Student: The target is an IrrE N-terminal-like domain-containing protein from Stenotrophomonas.

Target sequence: MERTEESALSQPQESGRPGATRRPASPLVDPSLAPLLTKSPTLRAGLAQADHDNLGVEWGPAGGGTYLVPGVKIVIDENAIGQGPRIARSLSHEVGHHLFTEQPDRTSKQSYVNTLLRGEAAATLSNVQVQRELIAAGEPDIGVSGTGNRPQQYGVIAVELQAGRINRNQALGQIAEVFKTEAPSVGPHATYELYYGAH

Starting nanobody: EVQLVESGGGLVQPGGSLRLSCAASGGTFSAALMGWFRQAPGKEREFVAAIALSNGLTAYADSVKGRFTISADNSKNTAYLQMNSLKPEDTAVYYCAKLSKLLDWDWGQGTLVTVSS

Predicted structure:
Amino acid sequence: MERTEESALSQPQESGRPGATRRPASPLVDPSLAPLLTKSPTLRAGLAQADHDNLGVEWGPAGGGTYLVPGVKIVIDENAIGQGPRIARSLSHEVGHHLFTEQPDRTSKQSYVNTLLRGEAAATLSNVQVQRELIAAGEPDIGVSGTGNRPQQYGVIAVELQAGRINRNQALGQIAEVFKTEAPSVGPHATYELYYGAH
Amino acid sequence: EVQLVESGGGLVQPGGSLRLSCAASGGTFSAALMGWFRQAPGKEREFVAAIALSNGLTAYADSVKGRFTISADNSKNTAYLQMNSLKPEDTAVYYCAKLSKLLDWDWGQGTLVTVSS
């Protein structure tokens, strides 16, 4: 309990200032997300599974970032309030991590790195599947992470999976091959493959 | 069980105004997301507006921004859609909706709005 009732009610914002009101109770009930939930069966199914698994979804402090606490909750940076596309991207990505249940394989450095790369691929696959559903439904592009033509490659893999030409395990492997060449945002390593191999 | 009853639909001339009401019963009203969707003949159901009941935050479809206003009265468990500057393109069945626990919408039966001379 971070607030008293009096503190929570002391300075309510007037409805006449867009974006000035207090945050919605959770990212799931942000009104800007409403049209996107309607148009993405993949996002709804993933969130329903997360709810069945008792995974929480809550706001975190501004600038604190968006992340998964495995088995506990998804935390969405409150800077995303009112930004339905940004919320949908974050939810799709973190749900993808949650639905990935393979344990880190520590029998070798390579098998460990491969498991971590497949986990990132699961988050990416979830993100790109939701993105594609929303674009096809006429909604704004929520985006997918990746530099260069990597987002386009992820889209091709998602299409192959949807058509049944590959299965999910194959899709994760193919996305992981593309992802492993991405440059990490932190540290001295040229790629995520090298980054995970050092840790 | 959530039940949603819309009212306020009817025939109105272009440029006119209409106010829709949606009375909710069952479930928890104050923690919910409520909204309005519409379906014109031969078209898919489309989002119109939504409101977070806990703090009044709203969102609108681009086609209705500046003309429609969603509001709620928690003491009456009722959401409203004020529709101004109505156009023939606004002709549709308007559905009240409440976001369910399973992250799908519970729907009312709909109320017809016809904008025509």
């Amino acid at each position: 309990m971070e607030r008293t009732e009096e503190s929570a009610l002391s300075q309510p914002q007037e409805s006449g200032r867009p974006g000035a009101t207090r945050r919605p109770a959770s990212p799931l009930v942000d009104p800007s997300l409403a049209p996107l939930l309607t148009k993405s069966p993949t996002l709804r199914a993933g969130l329903a599974q997360a709810d069945h698994d008792n995974l929480g979804v809550e706001w975190g402090p501004a600038g604190g970032g968006t992340y998964l606490v495995p088995g506990v909750k998804i935390v969405i940076d409150e800077n995303a309030i009112g930004q339905g596309p940004r919320i949908a991207r974050s939810l799709s990505h973190e749900v993808g991590h949650h639905l990935f249940t393979e344990q880190p394989d520590r029998t070798s450095k390579q098998s460990y790195v491969n498991t971590l790369l497949r986990g990132e691929a699961a988050a990416t696959l979830s993100n790109v599947q939701v993105q594609r559903e929303l674009i096809a439904a006429g909604e704004p592009d929520i985006g997918v992470s990746g530099t260069g033509n990597r987002p386009q490659q992820y889209g091709v893999i998602a299409v192959e999976l949807q058509a049944g030409r590959i299965n999910r395990n194959q899709a994760l492997g193919q996305i992981a091959e593309v992802f492993k060449t991405e440059a990490p945002s932190v540290g001295p390593h040229a790629t995520y493959e090298l980054y995970y191999g050092a840790h | 069980e959530v039940q949603l009853v819309e009212s306020g639909g009817g025939l109105v001339q272009p440029g006119g105004s209409l106010r829709l009401s949606c009375a909710a019963s069952g479930g928890t009203f104050s923690a919910a997301l409520m909204g309005w969707f519409r379906q014109a003949p031969g078209k898919e159901r489309e989002f119109v507006a939504a409101i977070a009941l806990s703090n009044g935050l709203t969102a609108y479809a681009d086609s209705v921004k500046g003309r429609f206003t969603i509001s709620a009265d928690n003491s009456k468990n009722t959401a409203y859609l004020q529709m101004n500057s109505l156009k023939p393109e606004d002709t549709a069945v308007y559905y009240c909706a409440k976001l369910s626990k399973l992250l799908d919408w519970d729907w009312g039966q709909g109320t017809l709005v016809t904008v025509s001379s």

Every structure and binding outcome here is a computed prediction, and nothing is measured.

Numbering each chain sequentially, could you help me understand how the binder swaps N55→L + W105→V affect recognition?

Tutor: Predicted recognition suffers greatly. In the starting design, N55 in CDR2 hydrogen-bonds to the backbone of target R23, while W105 in CDR3 rests against target A34 and hydrogen-bonds to target T38. Neither new side chain can form such bonds, and the variant has no reliable placement. Either swap could be responsible.

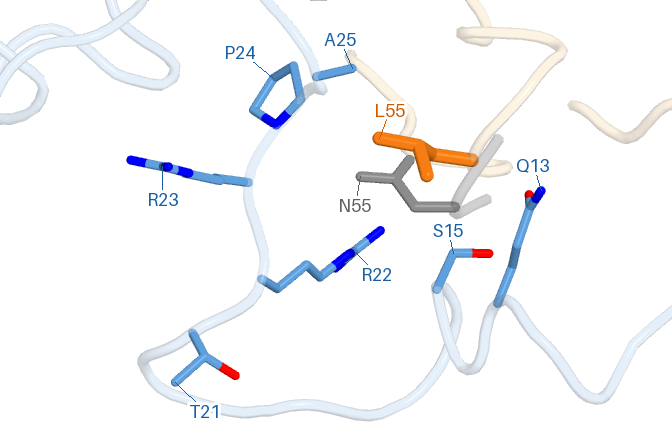
Binder swap N55→L near target R22, R23 and P24, with the old side chain gray, the new one orange and target residues blue. Dashes in these pictures mark polar contacts in a single prediction; the text counts only contacts that most of the models share.

Student: Predict the outcome of L103→R on complex formation.

Tutor: It is predicted to be disfavoured. Binder L103 lies against target L28 and L47. Arginine keeps target L47 and trades L28 for D51, and the binder shifts. Despite new CDR2 contacts, a charged side chain seems a poorer partner for those leucines.

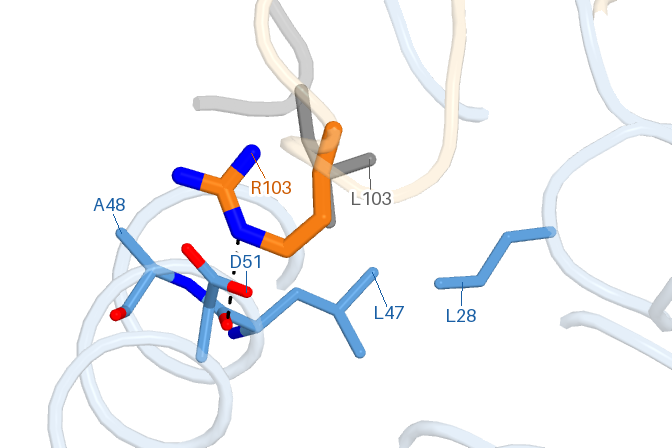
L103→R near target L28, L47 and D51.

Student: What's the binding outcome of L33→V?

Tutor: A predicted reduction. Binder L33 in CDR1 spans target V29 and P31, whereas the shorter valine reaches only V29. The binder moves, its F47 leaves target A34, and its W105 loses the bond to target T38. Leucine's reach appears to matter.

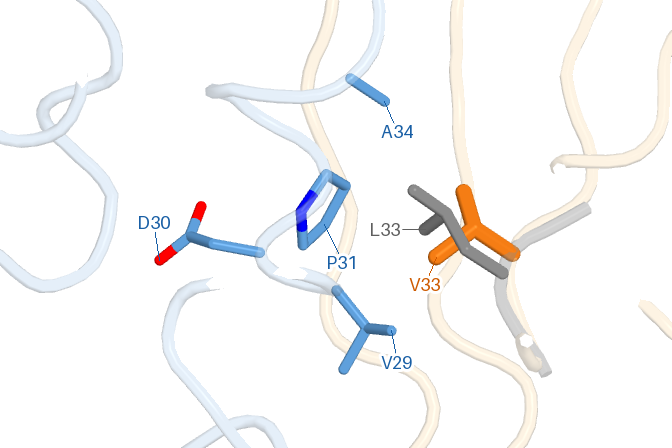
L33→V near target V29 and P31.

Student: Can L33→W out-bind the incumbent, which is still the starting design?

Tutor: No, it is predicted to fall far short, with no credible bound arrangement. Tryptophan is probably too bulky for leucine's place against target V29 and P31. Together with valine, that suggests a narrow size preference.

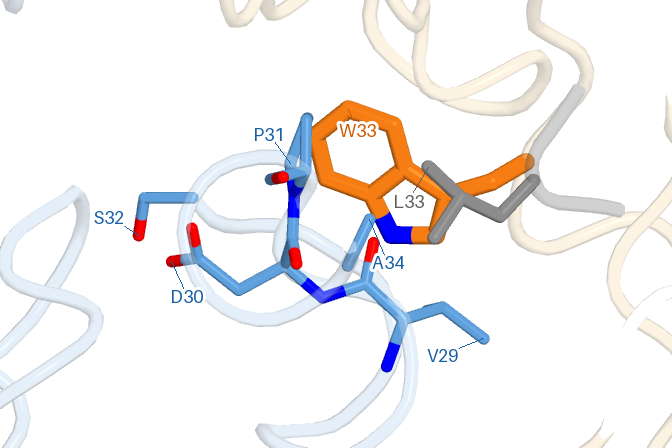
L33→W laid onto the incumbent's pose, near target V29 and P31.

Student: I wonder how N55→D affects recognition.

Tutor: Predicted recognition suffers badly, and no dependable complex emerges. Aspartate has asparagine's shape, but adds a charge and lacks its hydrogen-bond donor, which may undo the bond to the backbone of target R23. The earlier leucine lacks that donor too.

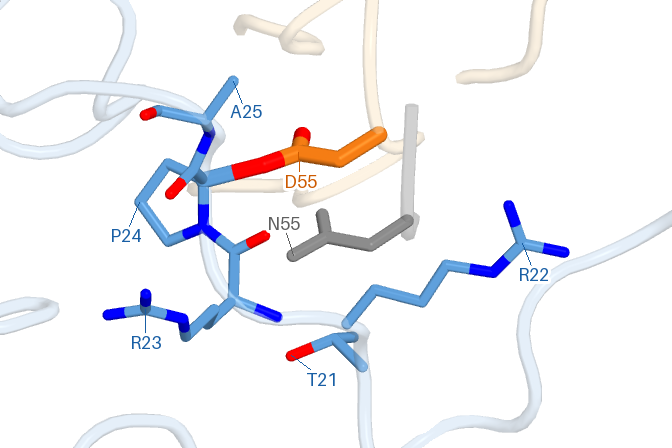
N55→D near target R22, R23 and P24.

Student: What do you predict for complex formation with A59→L?

Tutor: It is predicted to be strongly disfavoured. Binder A59 sets its methyl group against target P31 and S32. With leucine the binder cannot be placed reliably, plausibly for lack of room.

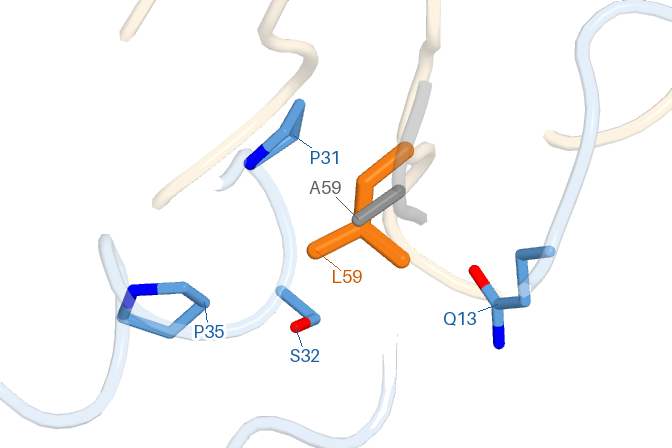
A59→L near target P31, S32 and P35.

Student: What's the binding outcome of L57→Q + L102→F?

Tutor: A predicted improvement, making this the incumbent. Binder Q57 retains leucine's contacts with target P24 and P31, while F102 reaches target D51 where L102 has no lasting partner. Binder A52 gains target P24 and binder S54 bonds to the backbone of target A25, although W105's bond to target T38 goes. The swaps arrive together, so neither gets sole credit.

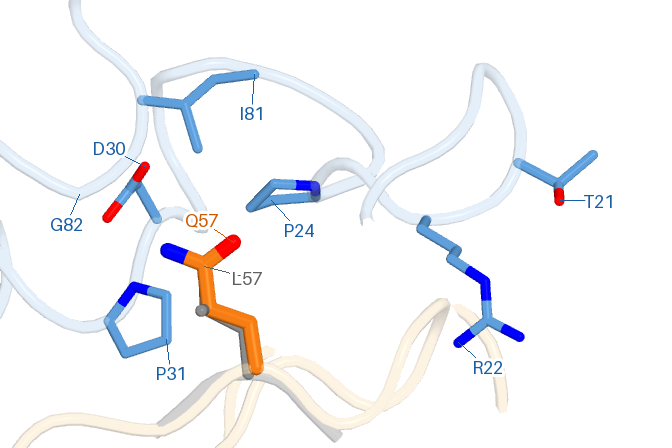
L57→Q near target P24, D30 and P31.

Student: Can Q57→W + A59→W out-bind that incumbent?

Tutor: No, it is expected to fall far short, and its placement is unresolved. Binder Q57 touches target P24, and both original side chains meet target P31. Two large rings probably crowd that proline, though their effects cannot be separated.

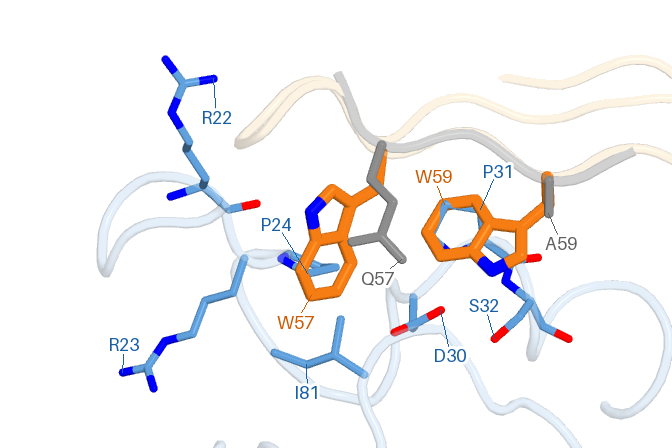
Q57→W + A59→W laid onto the incumbent's pose, near target P24, P31 and S32.

Student: Could you explain what K101→G does to recognition?

Tutor: Predicted recognition improves, and the swap is kept. Lysine only grazes target L28 and D51, and glycine only grazes target L28 and V29. Elsewhere, binder S54 gains a backbone-to-backbone hydrogen bond with target T21. Shedding a long, little-used side chain may let CDR3 settle better.

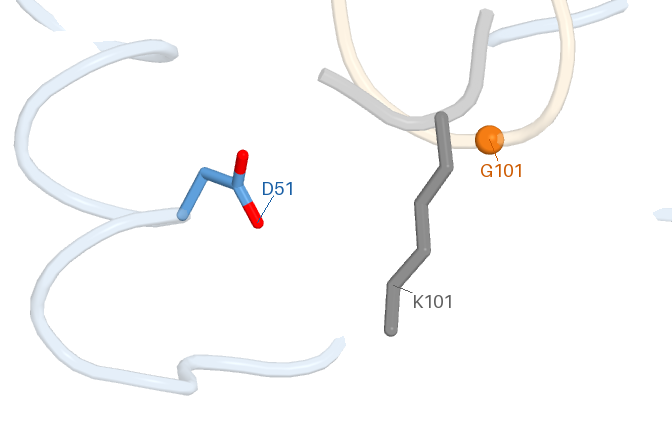
K101→G near target D51.

Student: Predict how W105→A affects complex formation.

Tutor: It is predicted to be heavily disfavoured, with no trustworthy placement. In the incumbent, binder W105 covers target A34 without bonding to target T38. That suggests the ring's broad surface is what counts, and alanine cannot supply it.

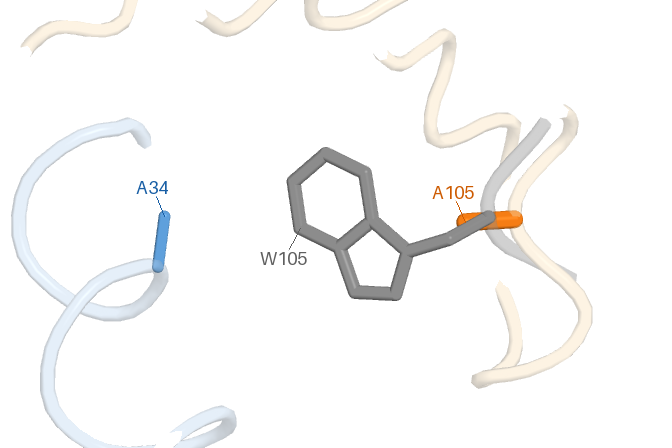
W105→A near target A34.

Student: What happens to binding with F102→L?

Tutor: A large predicted reduction. By now binder F102 nestles among target L28, L47, A50, D51 and V57, a mostly hydrophobic patch, and leucine keeps only D51. Binder S54 loses bonds to target T21 and R23, and binder Q57 loses one to target D30. New bonds from binder N55 to the target backbone apparently don't compensate.

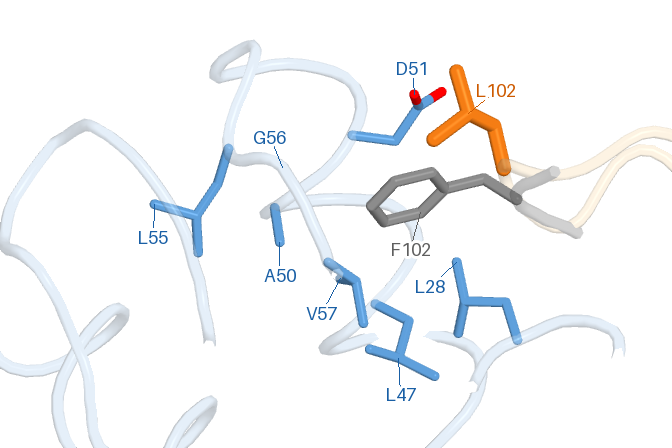
F102→L near target L28, L47, D51 and V57.

Student: Can F102→K out-bind the incumbent?

Tutor: No, it ties in the predictions, so F102 stays. Lysine gives up the patch and merely brushes target D51, and binder S54 loses its bond to target T21. Attraction to the aspartate's negative charge might help, but the contacts don't explain the tie.

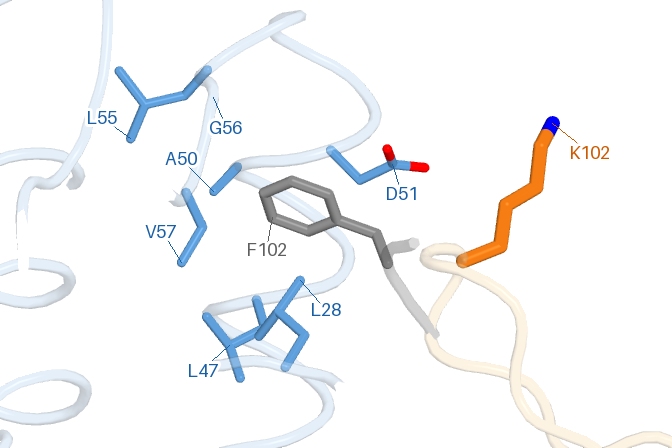
F102→K near target L47, A50 and D51.

Student: Help me understand the effect of A52→I on recognition.

Tutor: Modelled recognition suffers severely. Binder A52 tucks against target P24 and P31, and isoleucine yields no convincing complex. Its branched side chain probably cannot fit beside those rigid rings.

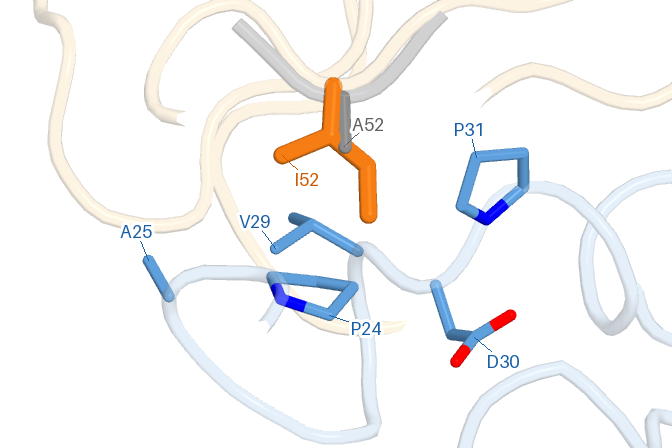
A52→I laid onto the incumbent's pose, near target P24 and P31.

Student: What is the prediction for complex formation with G56→P?

Tutor: It is predicted to be strongly disfavoured. Neither residue holds a consistent target contact, but the neighbours change. Binder S54 and Q57 lose their bonds to target T21 and D30, and binder N55 leaves target P24 while bonding to the backbone of target R22. Proline may forbid a loop shape that glycine allows.

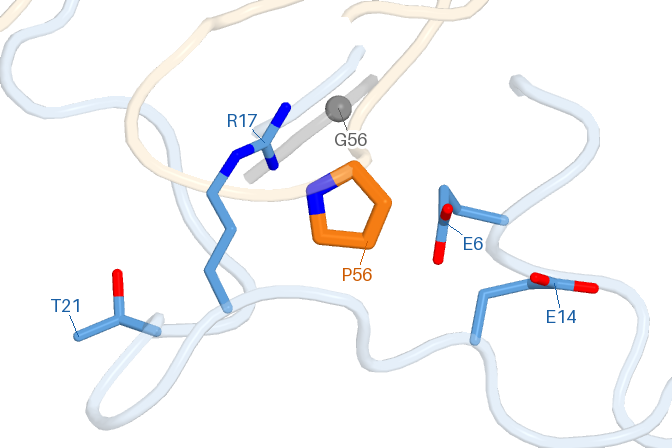
G56→P with target E14, R17 and T21.

Student: What's the binding outcome of A31→Y + F102→Q?

Tutor: A large predicted reduction. Binder A31 skims target A25 and V29, and tyrosine settles against that alanine. Binder Q102, however, leaves phenylalanine's patch with only a faint touch on target D51. CDR2 contacts also rearrange, with binder S54 losing its bonds to target T21 and R23. Neither swap can be blamed alone.

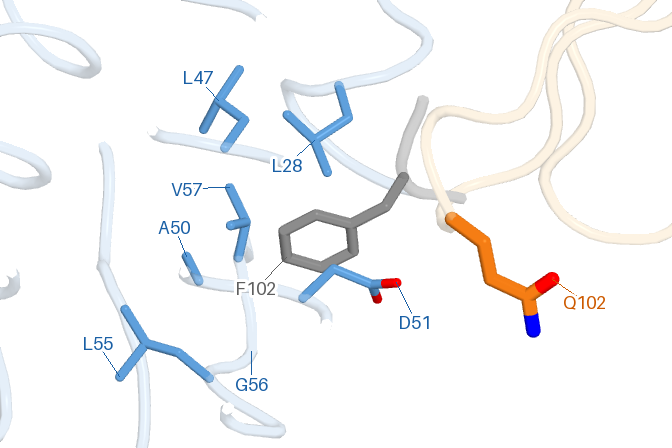
F102→Q near target L28, L47 and D51.

Student: Can D104→P out-bind the incumbent?

Tutor: Yes, it is predicted to, and it takes over. Neither aspartate nor proline steadily touches the target, so contacts don't explain the gain. Proline may stiffen CDR3 in a useful shape, or removing the charge may help.

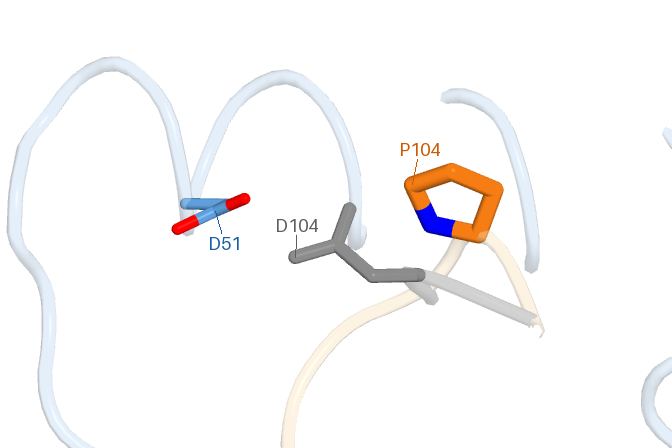
D104→P with target D51.

Student: I wonder what Q57→I does to recognition.

Tutor: Predicted recognition suffers. Binder Q57 lies against target P24 and P31 and hydrogen-bonds to target D30. Isoleucine retains only target P31, and the binder shifts. Glutamine's length and polar tip seem to suit this spot.

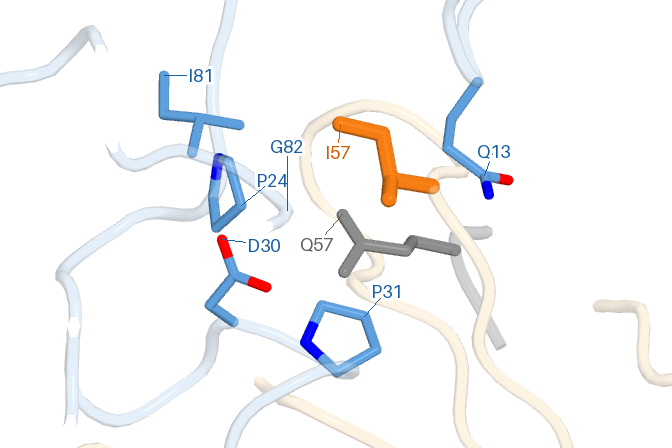
Q57→I near target P24, D30 and P31.

Student: Which design comes out best overall?

Tutor: The one carrying L57→Q + K101→G + L102→F + D104→P. It is predicted to bind far better than the start, with a confidently modelled interface.

Final sequence: EVQLVESGGGLVQPGGSLRLSCAASGGTFSAALMGWFRQAPGKEREFVAAIALSNGQTAYADSVKGRFTISADNSKNTAYLQMNSLKPEDTAVYYCAKLSGFLPWDWGQGTLVTVSS

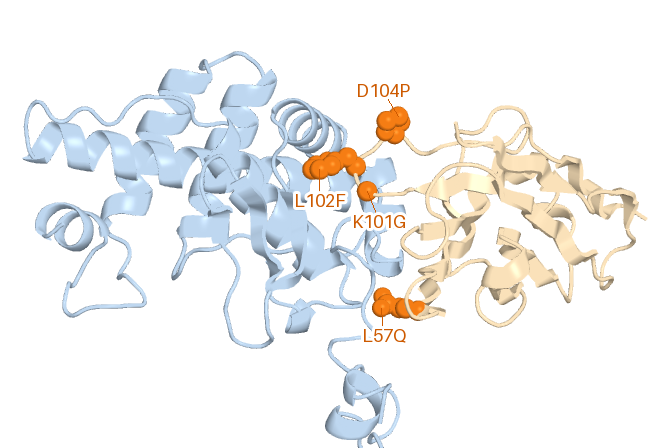
The final complex, with the target pale blue, the binder pale orange and side chains that differ from the start as orange spheres.

Student: So what does this target want from a binder?

Tutor: The predictions favour a close fit around target P31, supplied by binder L33, Q57 and the small A50, A52 and A59. In CDR2 they favour polar side chains at the points of contact with the target's loop: S54 bonds to the backbone of target R23 and A25, N55 lies along target R22 to P24, and Q57 bonds to target D30. The binder's aromatic F37, F47 and W105 cover the target helix at A34, P35 and T38.

In CDR3, binder F102 fills the patch around target L28 and L47, and binder L103 meets target R44. Lysine ties with phenylalanine at binder position 102, so a ring is not the only option. Glycine at 101 and proline at 104 are favoured despite little direct contact.

In the binder, the predictions argue against added bulk at 52 or 59, a smaller or much larger residue at 33, aspartate at 55, proline at 56, isoleucine at 57, leucine at 102, arginine at 103, and shrinking W105.